Client: My target is a bacterial PTS EIIA type-2 domain-containing protein: MKILDLIDPQCIKLELESRKKKELAEEMADLLFQSGKIKEKEKVKETMMEREKKGSSGIGEGIAIPHIMSSEVSQTLMAFGQSKKGINFASIDGKPIYLVFLLIGPANDAMLHLKILAKLCRFLHNSLFKEALLNANSKEEIIQAFAEEEKREG

The starting binder is a nanobody, numbered sequentially rather than by an antibody scheme: QVKLQQSGGGLVQPGGSLRLSCAASESISIIDILGWYRQAPGNQRELVATILFQSSILYADSVKGRFTISRDNAKNTVYLQMNNLEPGDTAVYYCNLEDTAYPGSPTEYWGQGTQVTVSS

A model of the two together, with the target as the first chain:
Amino acid sequence: MKILDLIDPQCIKLELESRKKKELAEEMADLLFQSGKIKEKEKVKETMMEREKKGSSGIGEGIAIPHIMSSEVSQTLMAFGQSKKGINFASIDGKPIYLVFLLIGPANDAMLHLKILAKLCRFLHNSLFKEALLNANSKEEIIQAFAEEEKREG
Amino acid sequence: QVKLQQSGGGLVQPGGSLRLSCAASESISIIDILGWYRQAPGNQRELVATILFQSSILYADSVKGRFTISRDNAKNTVYLQMNNLEPGDTAVYYCNLEDTAYPGSPTEYWGQGTQVTVSS
């Protein structure tokens, strides 16, 4: 299973406009809705916000990985967003986030969801990968960063 | 190499409670993924619960509302509180650590297993 296979250019957004958690949930759900990946935008947004009430998905060092299970999808979906200005997300380290990875898995495939999340976390431990995503100015650069990290991870 | 030492478990009547513990021999990173799996005889090992960071938690549907996973980073320990146990919860329970702190192929560590038996 490759993280690169989850990256769809239609689900990449550079220069996120959101400055706060609720705005980010709306912006990311809208990204998936406009790309045709989900049909119930408000339901996805609400599920993201409910998930965040149980504990922030802002894991520190400028990264948030909101992750939910939903009957809205039959396959795992990922949306990626980059913010240049930073988003107030109540991260565990109190700092703004700049990279957002929204992961939505089918309700009946929790093991695959876990494996994908674990692999993404391993990618994000690599500071070169993080810097490539932070400094990217095009969707092509984002996709290339994922491709290079996938190759390095094997 | 991280070693995972499990404790807890045993025999309990239906409706009873047990608490499982799993202590790591080394410090666990905040980005490590900790979990509990179980395996009944003749079945595949299945996910019970995972915890990512301090508070990002997933449960199998079969245990939602009855089981609670938590972690104590100061003690390098993950817990599984199991309430309202049913005979179908009878299994060997394994804790799992997925070490995400280093580049390369993932390194997983498994505890030795703890038998939980819910009498019928």
């Amino acid at each position: 299973m490759k993280i690169l296979d989850l990256i769809d250019p239609q689900c990449i957004k550079l220069e996120l406009e959101s400055r706060k958690k609720k705005e980010l949930a709306e912006e990311m759900a809208d990204l998936l809705f406009q790309s045709g990946k989900i049909k119930e935008k408000e339901k996805v947004k609400e599920t993201m916000m409910e998930r965040e009430k149980k504990g922030s998905s802002g894991i520190g060092e400028g990264i948030a990985i909101p992750h939910i299970m939903s009957s809205e999808v039959s396959q795992t979906l990922m949306a990626f967003g980059q913010s240049k200005k930073g988003i107030n997300f109540a991260s565990i380290d109190g700092k703004p986030i700049y990279l957002v990875f929204l992961l939505i898995g089918p309700a009946n495939d929790a093991m695959l969801h876990l494996k994908i999340l674990a692999k993404l976390c391993r990618f994000l431990h690599n500071s070169l990968f993080k810097e490539a995503l932070l400094n990217a100015n095009s969707k092509e650069e984002i996709i290339q960063a994922f491709a290079e990290e996938e190759k390095r991870e094997g | 190499q991280v070693k995972l030492q499990q404790s807890g478990g045993g025999l309990v009547q239906p409706g009873g409670s047990l608490r499982l513990s799993c202590a790591a021999s080394e410090s666990i990173s905040i980005i490590d993924i900790l979990g509990w799996y179980r395996q009944a005889p003749g079945n595949q090992r299945e996910l019970v619960a995972t915890i990512l960071f301090q508070s990002s938690i997933l449960y199998a549907d079969s245990v939602k509302g009855r089981f609670t996973i938590s972690r104590d980073n100061a003690k390098n320990t993950v817990y599984l509180q199991m309430n309202n146990l049913e005979p179908g919860d009878t299994a060997v329970y394994y804790c799992n650590l997925e070490d995400t702190a280093y580049p390369g192929s993932p390194t997983e560590y498994w505890g030795q297993g703890t038998q939980v038996t819910v009498s019928s």

Where do they meet?

Consultant: Mainly along a helical stretch of the target. Binder Ile33 in CDR1, Thr50 and Leu52 in CDR2, and framework Leu47 cover target Ala110, Leu114, Leu117 and Ala118. Binder Phe53 lies against target Ile59 and Cys121, while CDR3 runs past target Arg122 and His125. All structures here are computed, and every verdict on binding comes from assessing those models, not from measurement.

Client: The first step is L52S, F53Y and T100S. Leu52 touches target Leu117, Phe53 target Ile59 and Cys121, and Thr100 target Cys121 and Arg122. Do these mutations weaken the interaction?

Consultant: Yes, the predicted interaction is far weaker, with no reliable placement of the binder. Making three contacts more polar probably suits this greasy surface poorly, though their effects can't be separated.

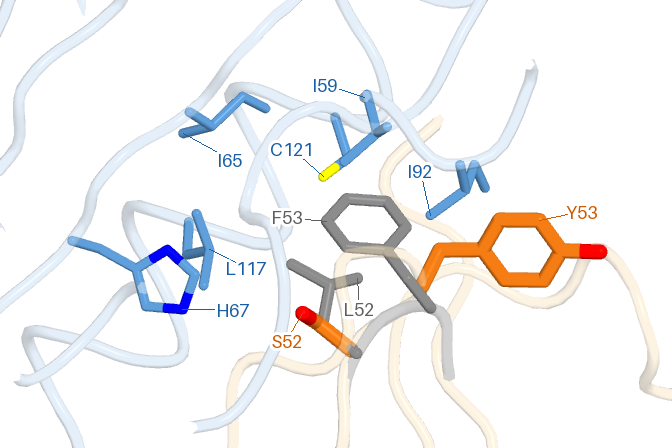
F53Y and L52S overlaid on the parent's pose near target Ile59, Leu117 and Cys121, with old side chains gray, new ones orange and target residues blue. Dashes in these pictures mark polar contacts in a single prediction; a bond that most other predictions lack is treated as absent in the text.

Client: Next come I30T, S56F, Y102F and P103G. Binder Ser56 hydrogen-bonds to target Arg51. Ile30 grazes target Ile92, Tyr102 target His125, and Pro103 target Arg152 and Glu153. In which direction does this push binding?

Consultant: Downward, in the prediction, so the starting sequence stays. The pose is too uncertain to read. Losing the serine's hydrogen bond or loosening CDR3 with glycine might contribute.

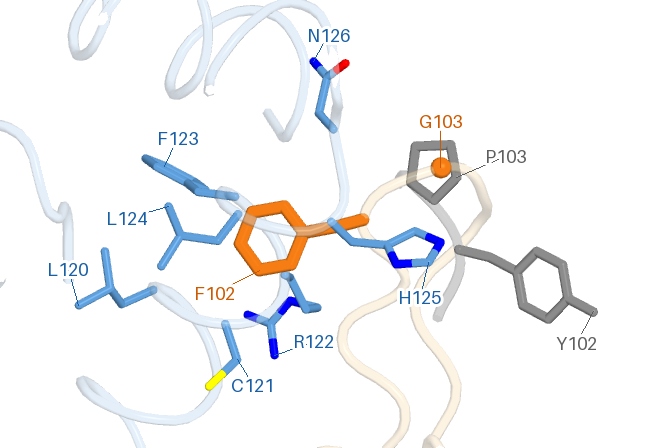
Y102F and P103G overlaid on the parent's pose near target Arg122 and His125.

Client: I30Y, S56Q and P103R revisit three of those positions, and G104R replaces a glycine with no stable contact. What is the expected affinity change?

Consultant: An increase, making this the parent sequence. Gln56 hydrogen-bonds to target His67 and the backbone of target Ser56. Arg103 pairs with target Glu153 and bonds to the backbone of target Arg152. Tyr30 and Arg104 find no lasting partner, while binder Leu47 and Leu52 gain target Leu114. The longer polar side chains plausibly help by reaching new partners, but none is tested alone.

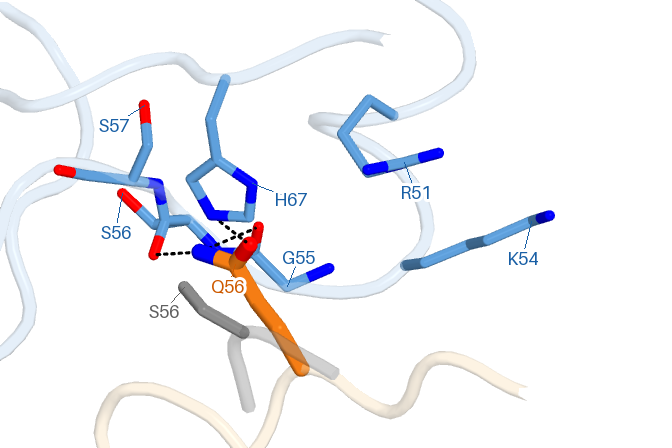
S56Q beside target Arg51, Ser56 and His67.

Client: In this parent, Glu98 in CDR3 rests against target Ala118. Is binding worse or better with E98M?

Consultant: Better, as modelled, and the mutation is kept. Met98 spans target Leu114, Lys115 and Ala118. Binder Ile33 also gains target Leu114, and binder Glu108 forms a salt bridge with target Lys115. A flexible nonpolar chain probably suits this helix face better than a carboxylate, which is costly to bury.

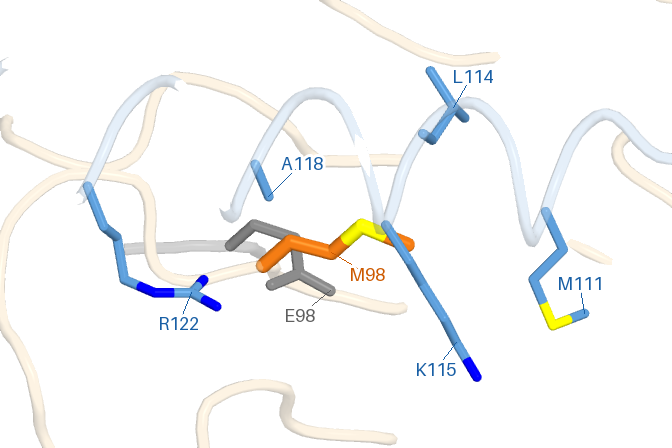
E98M beside target Leu114, Lys115 and Ala118.

Client: Now M98G, D99G and R103Y. Met98 has those helix contacts, Asp99 has a backbone hydrogen bond with target Arg122, and Arg103 now only brushes target Arg122, Arg152 and Glu153. Does the variant gain or lose affinity?

Consultant: It loses a great deal of predicted affinity and is dropped. No dependable pose emerges. Adjacent glycines likely make CDR3 floppy while also removing methionine's packing.

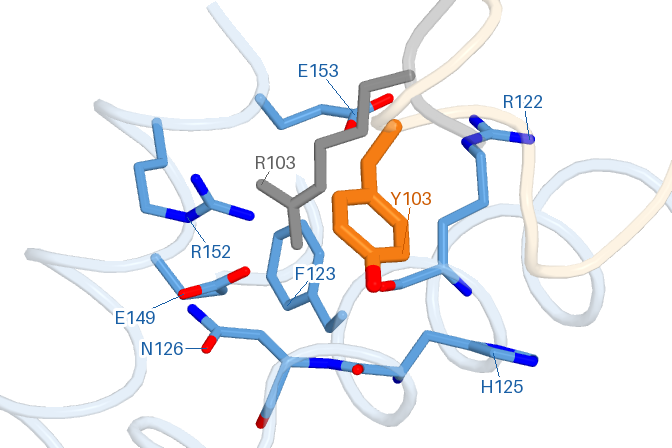
R103Y overlaid on the parent's pose near target Arg122, Arg152 and Glu153.

Client: I31L, L58M and P106D alter one residue in each CDR, none in steady contact with the target. Do they weaken the interaction?

Consultant: No, the modelled interaction tightens, and all three carry forward. Leu31 reaches target Ile59, Met58 meets target Arg51 and Met69, and Asp106 stays unengaged. Binder Tyr30 now touches target Ile92 and bonds to the backbone of target Ile59, while Phe53 adds target Ile65. Some contacts lapse, including Met98 with target Ala118 and Gln56 with the target's Ser56 backbone. Broader nonpolar coverage may outweigh those losses.

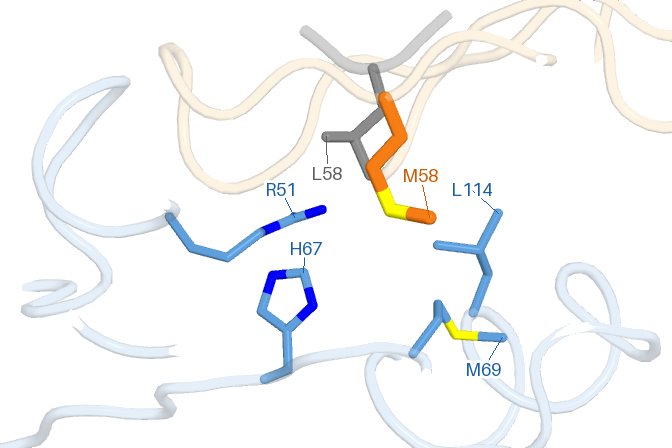
L58M beside target Arg51 and Met69.

Client: Take Q54R and A101S. Gln54 has no regular partner, and Ala101 skims target Arg122 and His125. Which way does binding move?

Consultant: Predicted binding stays about put, and the parent is retained. Arg54 just reaches target Ile92, Ser101 keeps the same light contacts, and binder Thr100 loses a backbone bond to target Arg122. Both side chains seem peripheral.

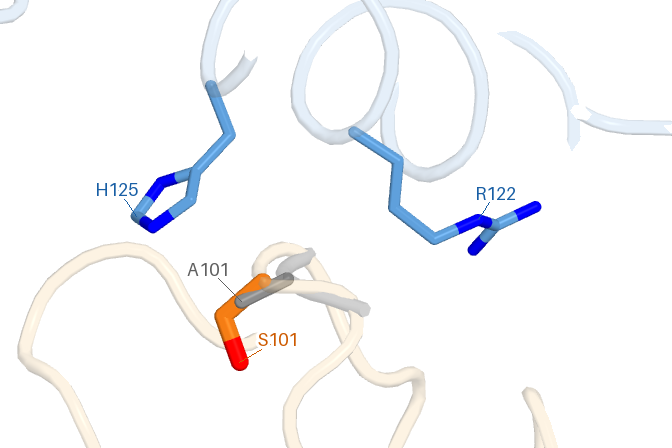
A101S beside target Arg122 and His125.

Client: S29H and Y102R replace two residues that currently make no stable contact. What affinity change is expected?

Consultant: An increase, and this becomes the parent sequence. His29 remains unengaged. Arg102 lies against target Arg122 and forms salt bridges with target Glu149 and Glu153, though close to the target's like-charged Arg152. Engaging this patch may help, but the step isolates neither the mutation nor the role of its charge.

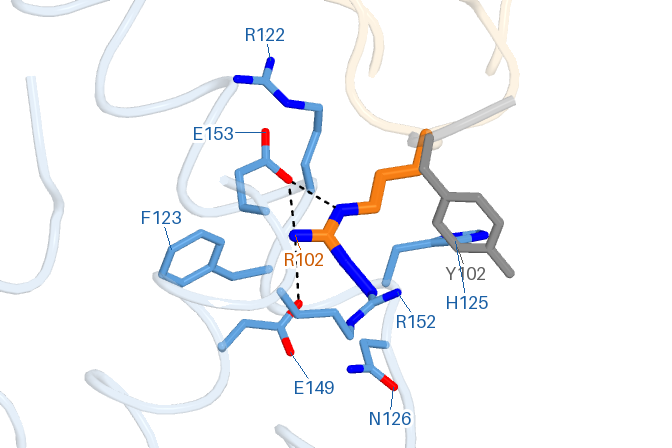
Y102R among target Arg122, Glu149, Arg152 and Glu153.

Client: Consider M98R, T100Y, R102W and R103F. Met98 covers target Leu114, Lys115 and Ala118, and Thr100 target Ala118 and Cys121. Arg102 holds those salt bridges, and Arg103 is free. Is binding worse or better?

Consultant: Much worse, by prediction, so the parent stands. Without a trustworthy pose I can only infer why: arginine brings charge to a nonpolar spot beside target Lys115, and tyrosine may be too bulky against the helix.

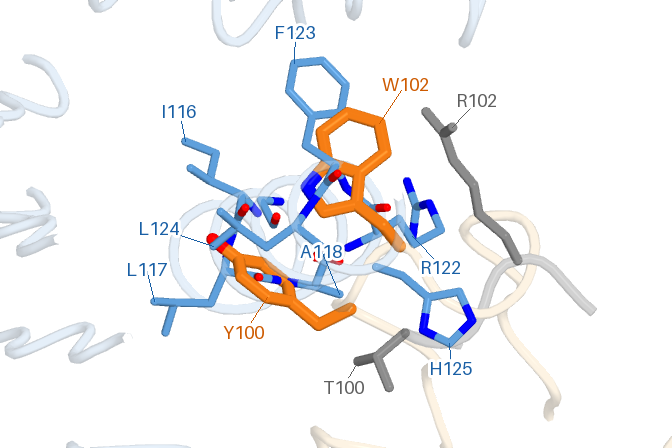
T100Y and R102W overlaid on the parent's pose near target Ala118, Arg122 and His125.

Client: Then F53S, Q56S, R102G and T107I. Phe53 nestles among target Ser57, Ile59, Ile65 and Cys121. Gln56 bonds to target His67 and the Gly55 backbone. Arg102, with its salt bridges, and Thr107 both touch target Arg122. Is affinity gained or lost?

Consultant: The computed loss is large, and the variant is set aside. Ser53 loses hold of the target, binder Ser56 keeps only the His67 bond, and Gly102 has no salt bridges. Ile107 spreads over target Ala118, Lys119 and Arg122, evidently without compensating. Removing the phenyl ring is a plausible cause, though not isolated.

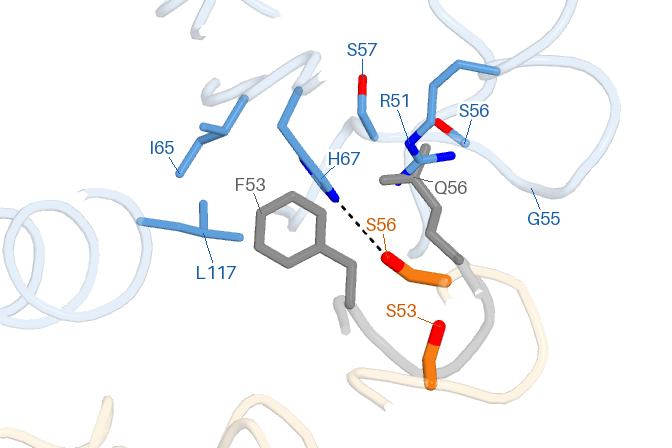
Q56S and F53S near target Gly55, Ser57, Ile65 and His67.

Client: What about A101T, R102Y and R103S? Ala101 has a backbone hydrogen bond with target His125, Arg102 bridges the two target glutamates, and Arg103 has no partner. Do they weaken the interaction?

Consultant: No, the predicted interaction is essentially unaffected, and the parent stays. Thr101 brushes target Arg122 and His125, Ser103 is free, and Tyr102 leans on target Arg122, Arg152 and Glu153. Packing can apparently stand in for the salt bridges.

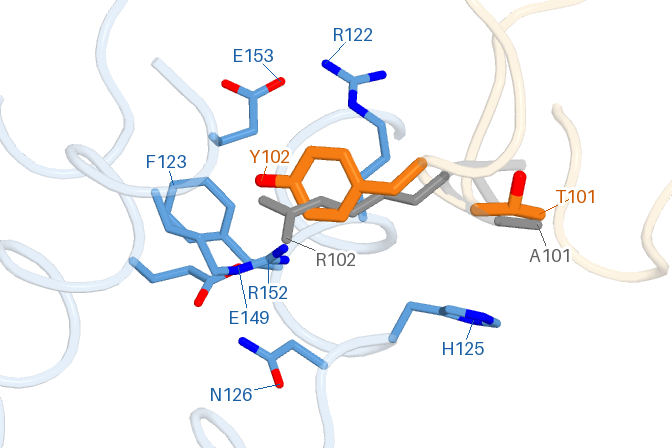
R102Y and A101T near target Arg122, His125, Arg152 and Glu153.

Client: R102D alone reverses the charge facing target Glu149, Glu153 and Arg152. In which direction does it push binding?

Consultant: Nowhere much, in the model, so Arg102 is retained. Asp102 still touches target Arg122 and now pairs with target Arg152, while sitting near the target's like-charged Glu153. This mixed patch seems to offer either charge both a partner and a repulsion.

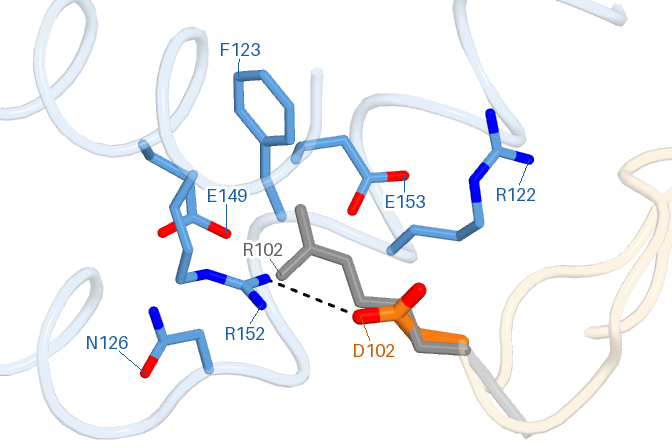
R102D among target Arg122, Glu149, Arg152 and Glu153.

Client: Now Y30L, L52V and D99E. Tyr30 contacts target Ile92 and the Ile59 backbone, Leu52 touches target His67, and Asp99 has its backbone bond with target Arg122. What is the expected affinity change?

Consultant: None to speak of, and nothing is adopted. Leu30 loses both contacts, Val52 touches target His67 and Leu117, and Glu99 preserves the bond. Binder Phe53 gains target Leu117, and Arg103 pairs with target Glu153, so gains may offset losses.

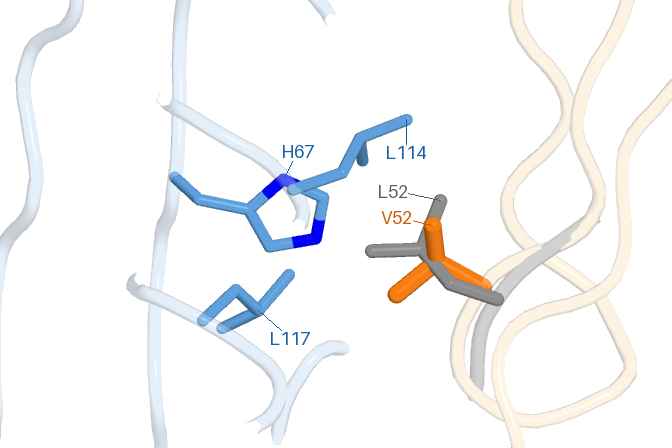
L52V beside target His67, Leu114 and Leu117.

Client: Next are T50I, F53M and S55I. Thr50 meets target Leu114, Phe53 occupies its pocket, and Ser55 grazes target Lys54, Gly55 and Ser56. Is binding worse or better?

Consultant: Predicted binding is far worse, and the parent is kept. Ile50 still meets target Leu114, and Ile55 only skims target Gly55. Met53 retains target Ile59 and Ile65 but loses Ser57 and Cys121. Binder Tyr30 also loses its contacts, and Ile33 lets go of target Leu117. Methionine may fill the pocket less well than a flat ring, although the other mutations could contribute.

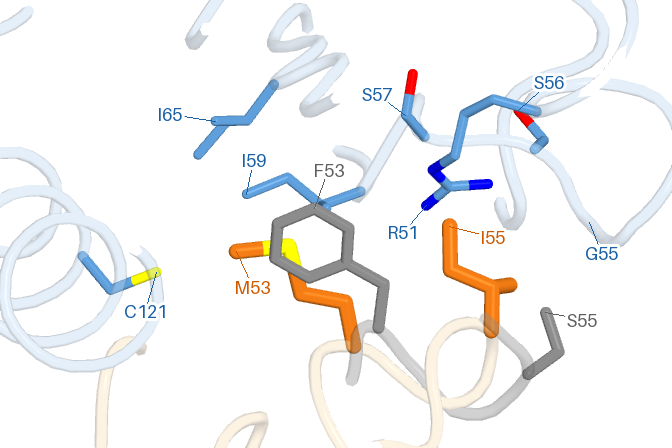
F53M and S55I near target Gly55, Ile59, Ile65 and Cys121.

Client: L52M and D99L change the leucine against target His67 and the aspartate bonded to target Arg122. Does this variant gain or lose affinity?

Consultant: Neither; predicted affinity is roughly conserved, and the parent remains. Met52 reaches target His67, Leu114 and Leu117, but the added contacts bring no clear benefit. Leu99 keeps the backbone bond, which probably explains why that position accepts such different side chains.

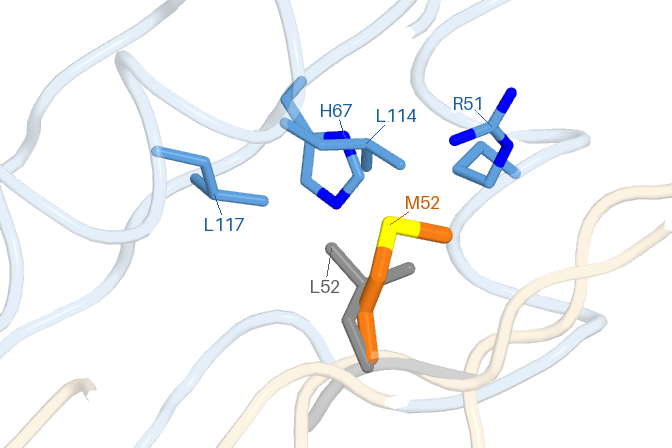
L52M beside target His67, Leu114 and Leu117.

Client: Which design comes out best overall?

Consultant: The parent sequence established by S29H and Y102R, which also carries I30Y, I31L, S56Q, L58M, E98M, P103R, G104R and P106D. It is predicted to bind far better than the start, with a confidently modelled interface.

Its sequence is: QVKLQQSGGGLVQPGGSLRLSCAASESIHYLDILGWYRQAPGNQRELVATILFQSQIMYADSVKGRFTISRDNAKNTVYLQMNNLEPGDTAVYYCNLMDTARRRSDTEYWGQGTQVTVSS

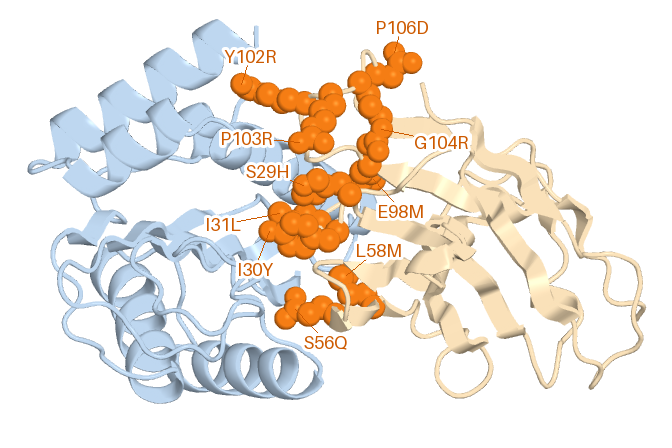
The final complex, with the target pale blue, the binder pale orange and side chains that differ from the start as orange spheres.

Client: So what does this target want from a binder?

Consultant: The predictions favor nonpolar cover of target Leu114, Leu117 and Ala118, supplied by binder Ile33, Leu47, Thr50, Met98 and a compact Thr100. E98M is the only gain traced to a single mutation. They also favor Phe53 against target Ile59, Ile65 and Cys121, with Leu31 nearby, Met58 against target Met69, and a long hydrogen-bonding Gln56 by target His67, though that evidence comes from combined mutations.

There is latitude elsewhere in the binder. Position 52 accepts leucine, valine or methionine, position 99 aspartate, glutamate or leucine, and position 102 either charge or tyrosine.

The predictions argue against replacing Phe53, putting glycines at 98 and 99, or combining arginine at 98 with a bulky residue at 100. Every variant with such changes fares far worse in the models, always alongside other mutations.